User: The target is a nucleotidyltransferase family protein from Polaribacter.
Target sequence: MSKIAIVILAAGKSQRMGFAKQIIKINNEPLLKITLDKIESISDDTYCVLGANKDLILEEIHFNNTVVIDNLNYEKGLSSSISTCIEFFEKKNLNYDGVLFVLGDQPAIENEYFSSIINTFNEHKTKIIATNYDGKAGVPALFPKSFFKELKIIKGDKGAREILKNKPKSIIFESFKTNLVDIDTRKDLIDYNK
Starting nanobody, numbered sequentially along the chain: QVQLQESGGGLEQAGDSLRLSCAASGLLLGVLASGWFRQAPGKEREFVAYIFTIGGDTYYTNSVKGRFTISRDNAKNTVYLQMNSLKPEDTAVYYCARILSEGPYLGDDYDDYWGQGTQVTVSS

Co-folded model of the target and the binder:
């Protein structure tokens, strides 16, 4: 069985929303905590990359077994969080076979979906297992360690985004359904996950 | 292609009520929240209200709490803003939005969806 790190990307400022979305309550739970609880339910190898709102988040959310990674370069965008994460693994001599990236603001995605991606990766250990956004590859996405050098690249249109956009032969879409829809005019789109 | 269309703006007197509507067409994926923003002349755009996809929790900027109510009709893919007890300070162009999850493609590009705006003018 592969050793997989599960990493929540949550370093952003939420500038377009006007508040720290990570701690806003959804059904009386901080938004970020909803995802945090789900990944902790399936793994002990869990990480959360924080940045802009770190102190406020740490006041509101207890990170039991999940290791907090501090991205001091969060102003440089999401690629800096990914790079900081891989550098953290190297600095701490942590030897993972792959990394599953998840967002801290997708509370509809259930822990069974994360487990399914890991299981699919165990069958296809050289492939990226990605979530299908109407033909576009996105997160949650599991990258094999063979991609870690590329994931460290921050410059321009290189790194993780380039891999997901331009390497379709390296990607398998996860077939287990998850809910990616919000306001939906058709009930059959909501049932996509059933 | 996703399109948002606001309607219901107009000229009102202070103390009156107005209801804005925002209908969406096209497939919406990865939406965290639906919302209303406003931009008064010479001011930056500010959030007014959000309604979250999961749970339906609502949030309001302080100046509108108790006066404005955001709601949605999922069957019509429409978000509403009921604006009661209008004040001259509420005069602005009102924009509806669908706010996406941040970075689903692991890049810095995210395309929240925005309407074209509808004018609300409140005279004293």
């Amino acid at each position: 069985m592969s050793k997989i790190a599960i990493v929540i990307l949550a370093a952003g400022k939420s500038q377009r929303m006007g508040f720290a979305k990570q701690i806003i309550k959804i059904n009386n739970e901080p938004l970020l905590k909803i995802t945090l609880d789900k990944i902790e339910s399936i793994s002990d190898d869990t990480y959360c990359v924080l940045g802009a709102n770190k102190d406020l988040i740490l006041e509101e959310i207890h990170f039991n077994n999940t290791v907090v990674i501090d991205n001091l370069n969060y102003e440089k965008g999401l690629s800096s969080s990914i790079s900081t994460c891989i550098e953290f693994f190297e600095k701490k001599n942590l030897n993972y076979d792959g990394v599953l990236f998840v967002l801290g603001d997708q509370p509809a995605i259930e822990n069974e979906y994360f487990s399914s991606i890991i299981n699919t990766f165990n069958e296809h250990k050289t492939k990226i297992i990605a979530t299908n956004y109407d033909g576009k590859a996105g997160v949650p996405a599991l990258f094999p360690k063979s991609f870690f050098k590329e994931l460290k690249i921050i410059k321009g249109d290189k790194g993780a985004r380039e891999i997901l956009k331009n390497k379709p032969k390296s990607i398998i879409f996860e077939s287990f359904k998850t809910n990616l829809v919000d306001i939906d005019t058709r009930k059959d789109l909501i049932d996509y996950n059933k | 292609q996703v399109q948002l269309q606001e309607s219901g703006g107009g000229l009102e007197q202070a103390g009156d009520s107005l209801r804005l509507s925002c209908a969406a067409s096209g497939l919406l994926l990865g939406v965290l929240a639906s919302g209303w923003f406003r931009q008064a002349p010479g001011k930056e755009r500010e959030f007014v209200a959000y309604i979250f996809t999961i749970g339906g929790d609502t949030y309001y900027t302080n100046s509108v709490k108790g006066r404005f109510t955001i709601s949605r009709d999922n069957a019509k893919n429409t978000v509403y803003l009921q604006m009661n007890s209008l004040k001259p300070e509420d005069t602005a162009v009102y924009y509806c939005a669908r706010i996406l999850s941040e970075g689903p493609y692991l890049g810095d590009d995210y395309d929240d969806y925005w309407g074209q705006g509808t004018q609300v003018t409140v005279s004293s």

Model: All structures and outcomes here come from computation, with no experimental measurement behind them.

User: What do the binder edits G30→H, L32→K and D108→Q do together?

Model: The mutant is predicted to bind far worse. In the parent, G30 and L32 of CDR1 touch the target through a backbone hydrogen bond to L180 and packing on M17 and L31, respectively. D108 in CDR3 hydrogen-bonds to the target's L78 backbone. Lysine may suit that greasy M17 patch poorly, but the mutant cannot be placed reliably and no edit can be singled out.

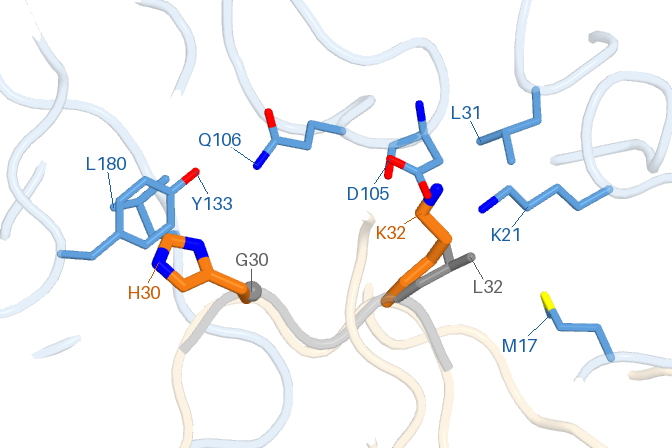
L32→K and G30→H overlaid on the parent's pose, with old side chains gray, new ones orange and target residues, including M17, L31 and L180, blue. Here and below, any dashes link polar atoms that lie close in one sampled model; only those that persist from model to model count as bonds in the text.

User: What about L106→F in CDR3?

Model: Predicted binding is reduced. The leucine sits in a hydrophobic pocket formed by the target's L78, I82, V139, F143, A160 and L164. The mutant's pose is uncertain, but a rigid, larger ring plausibly fits this pocket less well.

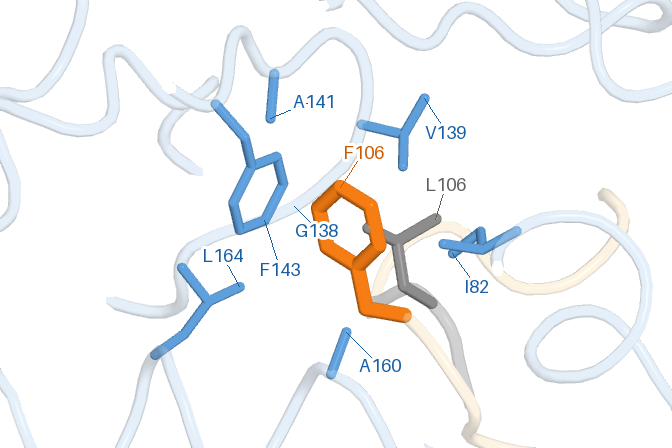
L106→F with target residues I82, V139, F143, A160 and L164.

User: And L32→Y alone?

Model: It scores below the parent, with no dependable pose. The target's M17 and L31 probably favor a compact aliphatic partner over a bulky ring carrying a hydroxyl.

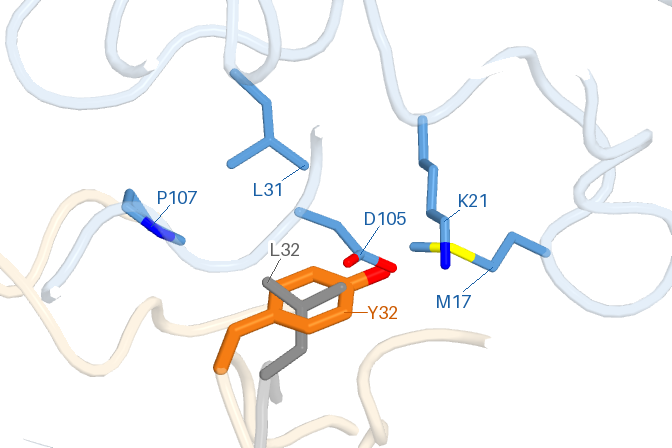
L32→Y beside the target's M17, K21 and L31.

User: How do L28→I, V31→P and Y105→R fare?

Model: Predicted affinity falls sharply. In the parent's CDR1, L28 grazes the target's V181 and D182, and V31 rests on D182. CDR3's Y105 lies against the target's Y133 and K136. Proline could distort the loop, and arginine would bring positive charge near K136, but without a trustworthy pose both are guesses.

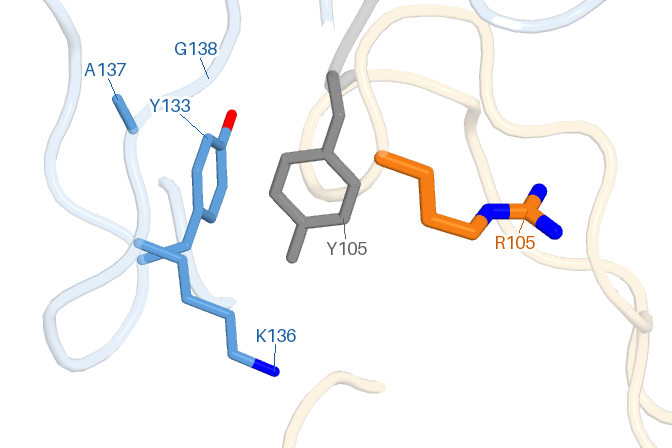
Y105→R near the target's Y133 and K136.

User: What happens with L100→D in CDR3?

Model: The mutant is predicted to bind worse. L100 hydrogen-bonds to the target's R16 through its backbone, which aspartate could also do. No clear pose emerges, and the contacts leave the loss unexplained.

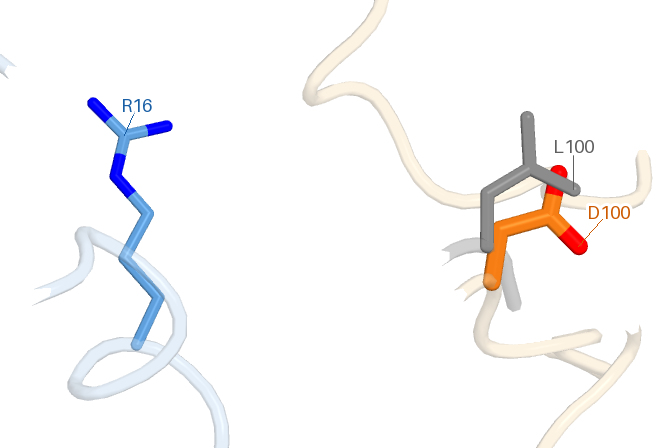
L100→D with the target's R16.

User: What about L27→R, L29→F and R98→F?

Model: The modelled interface improves, and this mutant becomes the parent. In CDR1, L27 hardly reached the target, whereas R27 forms salt bridges with its D134, D182 and D184, despite the nearby positive R186. F29 keeps the packing on the target's Y133 and L180, trading V181 for D134 and D182. In CDR3, F98 meets the target's I183, where arginine had no stable contact.

The binder's G26 and L28 also gain backbone hydrogen bonds to the target's T185 and I183. Some packing on its M17 is lost, as is binder D109's salt bridge to R161. Charge pairing and added hydrophobic contact probably outweigh these losses, though the credit cannot be divided among the edits.

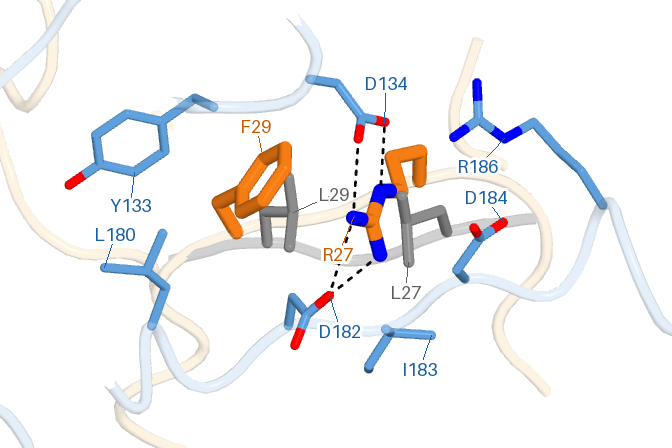
L27→R and L29→F with the target's Y133, D134, L180, D182 and D184.

User: How does the combination L28→N, Y59→M and S101→L do?

Model: It scores far below the new parent. There, L28 packs on the target's I183, CDR2's Y59 packs on its I24 and hydrogen-bonds to its K25 backbone, and CDR3's S101 bonds to its D105 backbone. The edits remove two hydroxyls and make a hydrophobic contact residue polar. Any of these could matter, and the mutant's placement is unresolved.

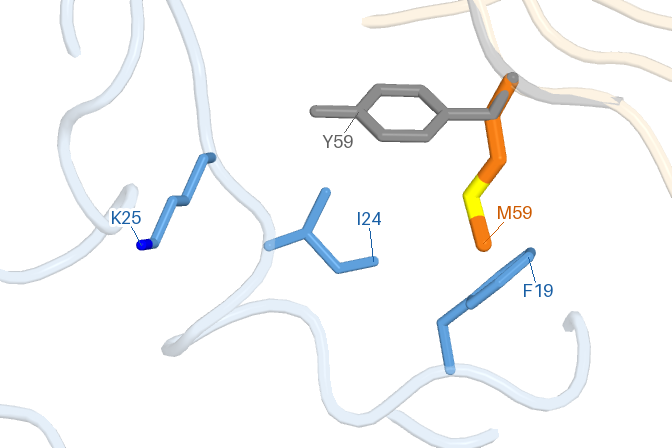
Y59→M overlaid on the parent's pose near the target's F19, I24 and K25.

User: And L32→A, Y50→H and Y59→I?

Model: Predicted binding is greatly reduced, and no reliable pose is found. All three side chains shrink: L32 had packed on the target's L31, CDR2's Y50 on its M17 and F19, and Y59 on its I24. Lost hydrophobic coverage is a plausible shared cause.

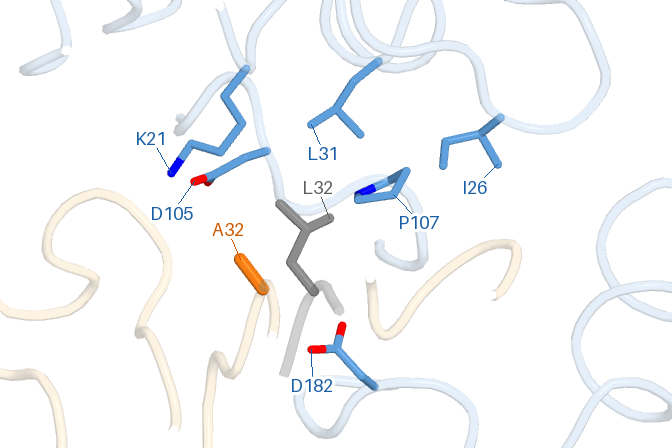
L32→A among the target's I26, L31 and P107.

User: What do L28→P, L32→Y and Y59→D give?

Model: The modelled interface deteriorates badly, leaving the pose in doubt. Proline lacks the backbone NH that L28 may use in pairing with the target's I183, and aspartate puts a charge by its hydrophobic I24. L32→Y was already unfavorable alone in the starting design, so it may contribute too.

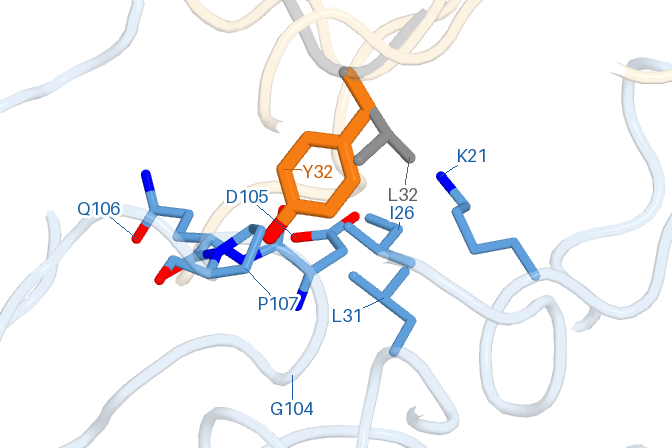
L32→Y overlaid on the parent's pose near the target's I26, L31 and P107.

User: What about Y110→L in CDR3?

Model: Predicted binding is essentially unchanged, so the parent stays. Either side chain only brushes the target's R16, which probably explains the tolerance. Binder Y50 gains a hydrogen bond to the R16 backbone and binder F52 regains contact with M17, without a net benefit.

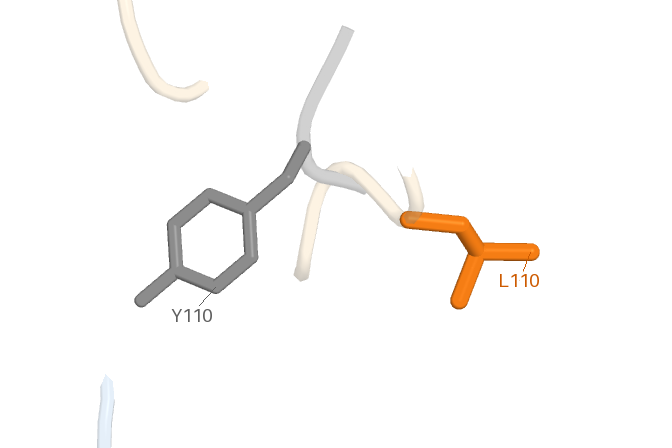
Y110→L with the parent overlaid on the mutant's pose, and no target residue near enough to draw.

User: And D112→W, also in CDR3?

Model: Predicted affinity falls steeply. D112 packs against the target's R16 and forms a salt bridge with it. The mutant has no convincing pose, but this single edit suggests that the charge pair matters, that tryptophan is too bulky here, or both.

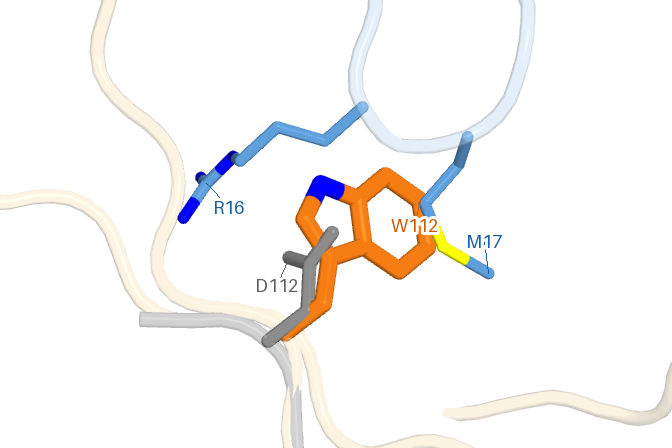
D112→W overlaid on the parent's pose beside the target's R16 and M17.

User: What if D112→W comes with L28→M and T53→F?

Model: This mutant also scores far below the parent and cannot be positioned with confidence. L28 had packed on the target's I183, and CDR2's T53 on its V181. D112→W could account for the drop by itself, so little can be inferred about the other two edits.

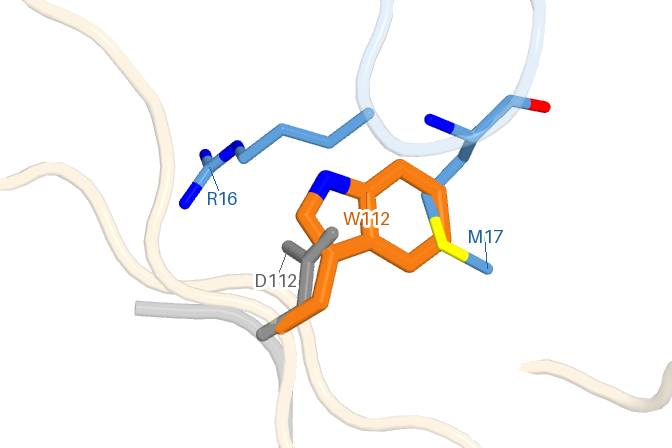
D112→W from the triple mutant, overlaid on the parent's pose by the target's R16 and M17.

User: How does P104→S in CDR3 fare?

Model: It scores about level with the parent and is not kept. Proline packs on the target's L103 and Y133 and makes a backbone hydrogen bond with V139, while serine holds no lasting contact. Neighbors shift too: binder L106 loses the target's L78 but gains a backbone hydrogen bond to R161. The loop may compensate by resettling.

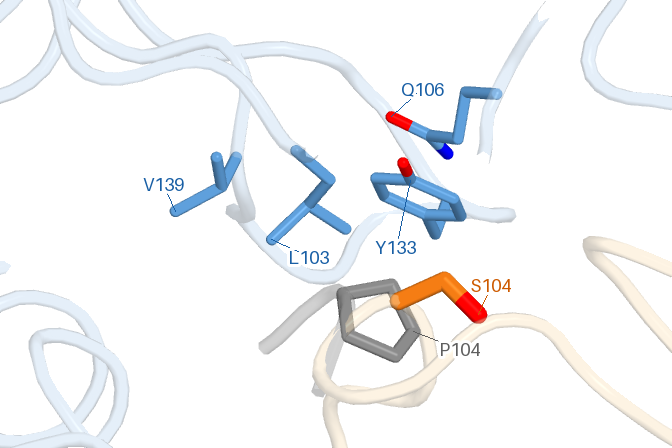
P104→S with the target's L103, Y133 and V139.

User: What does G30→L do?

Model: Predicted affinity rises, making this the new parent. Glycine offered only backbone hydrogen bonds, to the target's L180 and V181. Leucine keeps the L180 bond, exchanges the other for one to D182, and packs on the target's Q106, I109, Y133 and L180. Binder L28 and V31 also gain backbone bonds to D182, while R27 loses its salt bridge there. The side chain seems to fill a largely hydrophobic space that glycine left empty.

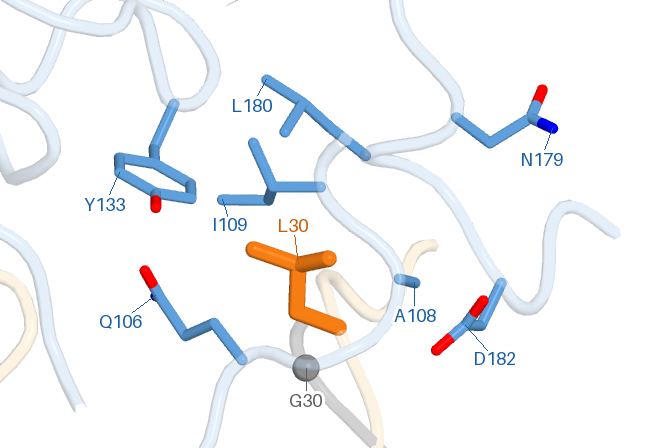
G30→L among the target's Q106, I109, Y133, L180 and D182.

User: And L28→I on its own?

Model: Predicted binding is about the same, and the parent is retained. Isoleucine preserves the packing and backbone hydrogen bond with the target's I183, though the bond to D182 drops out. Either aliphatic shape appears to serve.

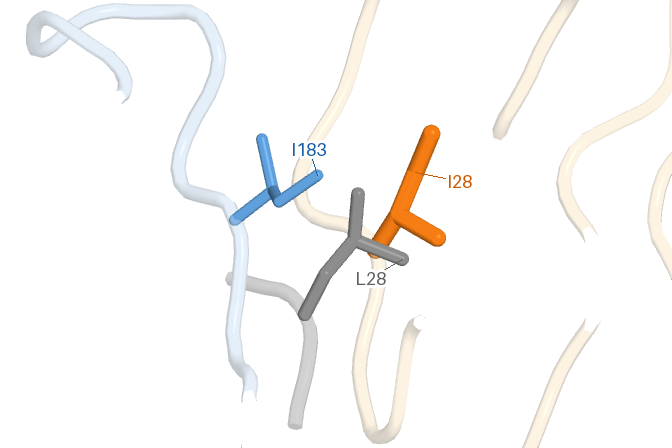
L28→I against the target's I183.

User: What about L28→I with S34→M and I54→Y?

Model: The mutant is predicted to bind better, and all three edits are kept. I28 makes the same contacts as leucine. In CDR1, M34 reaches the target's I183, where serine had no consistent contact. In CDR2, Y54 keeps the packing on the target's I26, P107 and A108 and extends to its I34. Binder N77 also picks up the target's T185, while S101 swaps Q106 for a hydrogen bond to D105. Since L28→I alone was neutral, the gain probably comes from one or both of the larger side chains covering more hydrophobic surface.

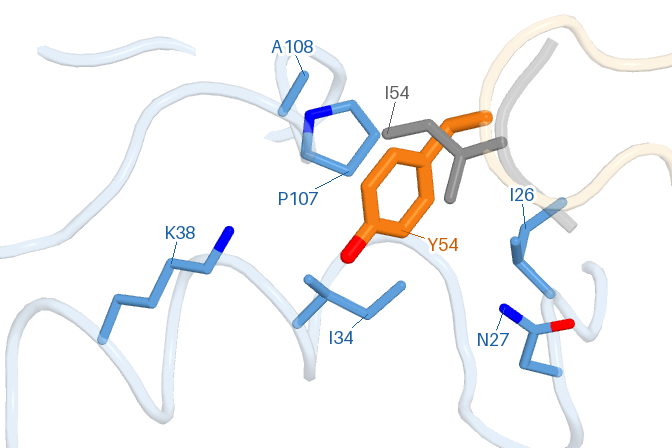
I54→Y with the target's I26, I34, P107 and A108.

User: Which design is best overall?

Model: That last mutant, which carries L27→R, L28→I, L29→F, G30→L, S34→M, I54→Y and R98→F. It is predicted to bind far better than the start, with moderate confidence in the modelled interface.
Final sequence: QVQLQESGGGLEQAGDSLRLSCAASGRIFLVLAMGWFRQAPGKEREFVAYIFTYGGDTYYTNSVKGRFTISRDNAKNTVYLQMNSLKPEDTAVYYCAFILSEGPYLGDDYDDYWGQGTQVTVSS

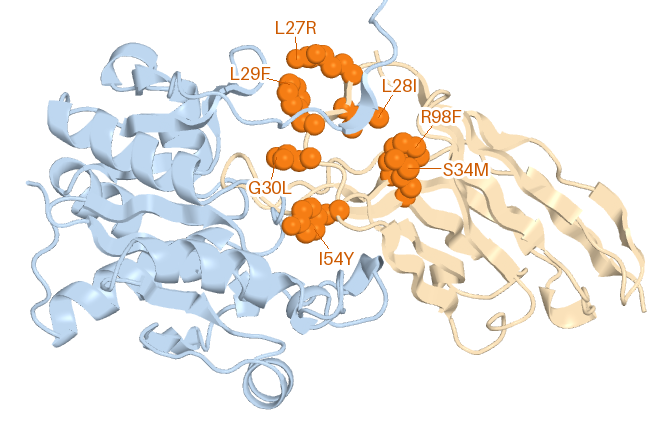
The final complex, with the target pale blue, the binder pale orange and side chains that differ from the start as orange spheres.

User: What does this target want from a binder?

Model: The predictions favor a CDR1 that pairs its backbone with the target's L180 to T185 stretch and adds hydrophobic side chains: leucine or isoleucine at binder position 28 and leucine at 30. Favored as groups are binder R27, F29 and F98, with the arginine facing the target's D134 and D184, and binder M34 and Y54, reaching its I183 and I34.

They also favor keeping binder L106 in the hydrophobic pocket, L32 against the target's L31, and an acidic D112 beside its R16. Binder Y50 and Y59 cover the target's M17, F19 and I24, though the evidence for keeping them comes only from combined edits. Binder positions 104 and 110 tolerate the replacements tried.

The edits to avoid, by these predictions, are aromatic rings at binder positions 32, 106 and 112, and aspartate at 100. Added bulk appears to help where it reaches uncovered hydrophobic surface, and to hurt where a smaller side chain already fits.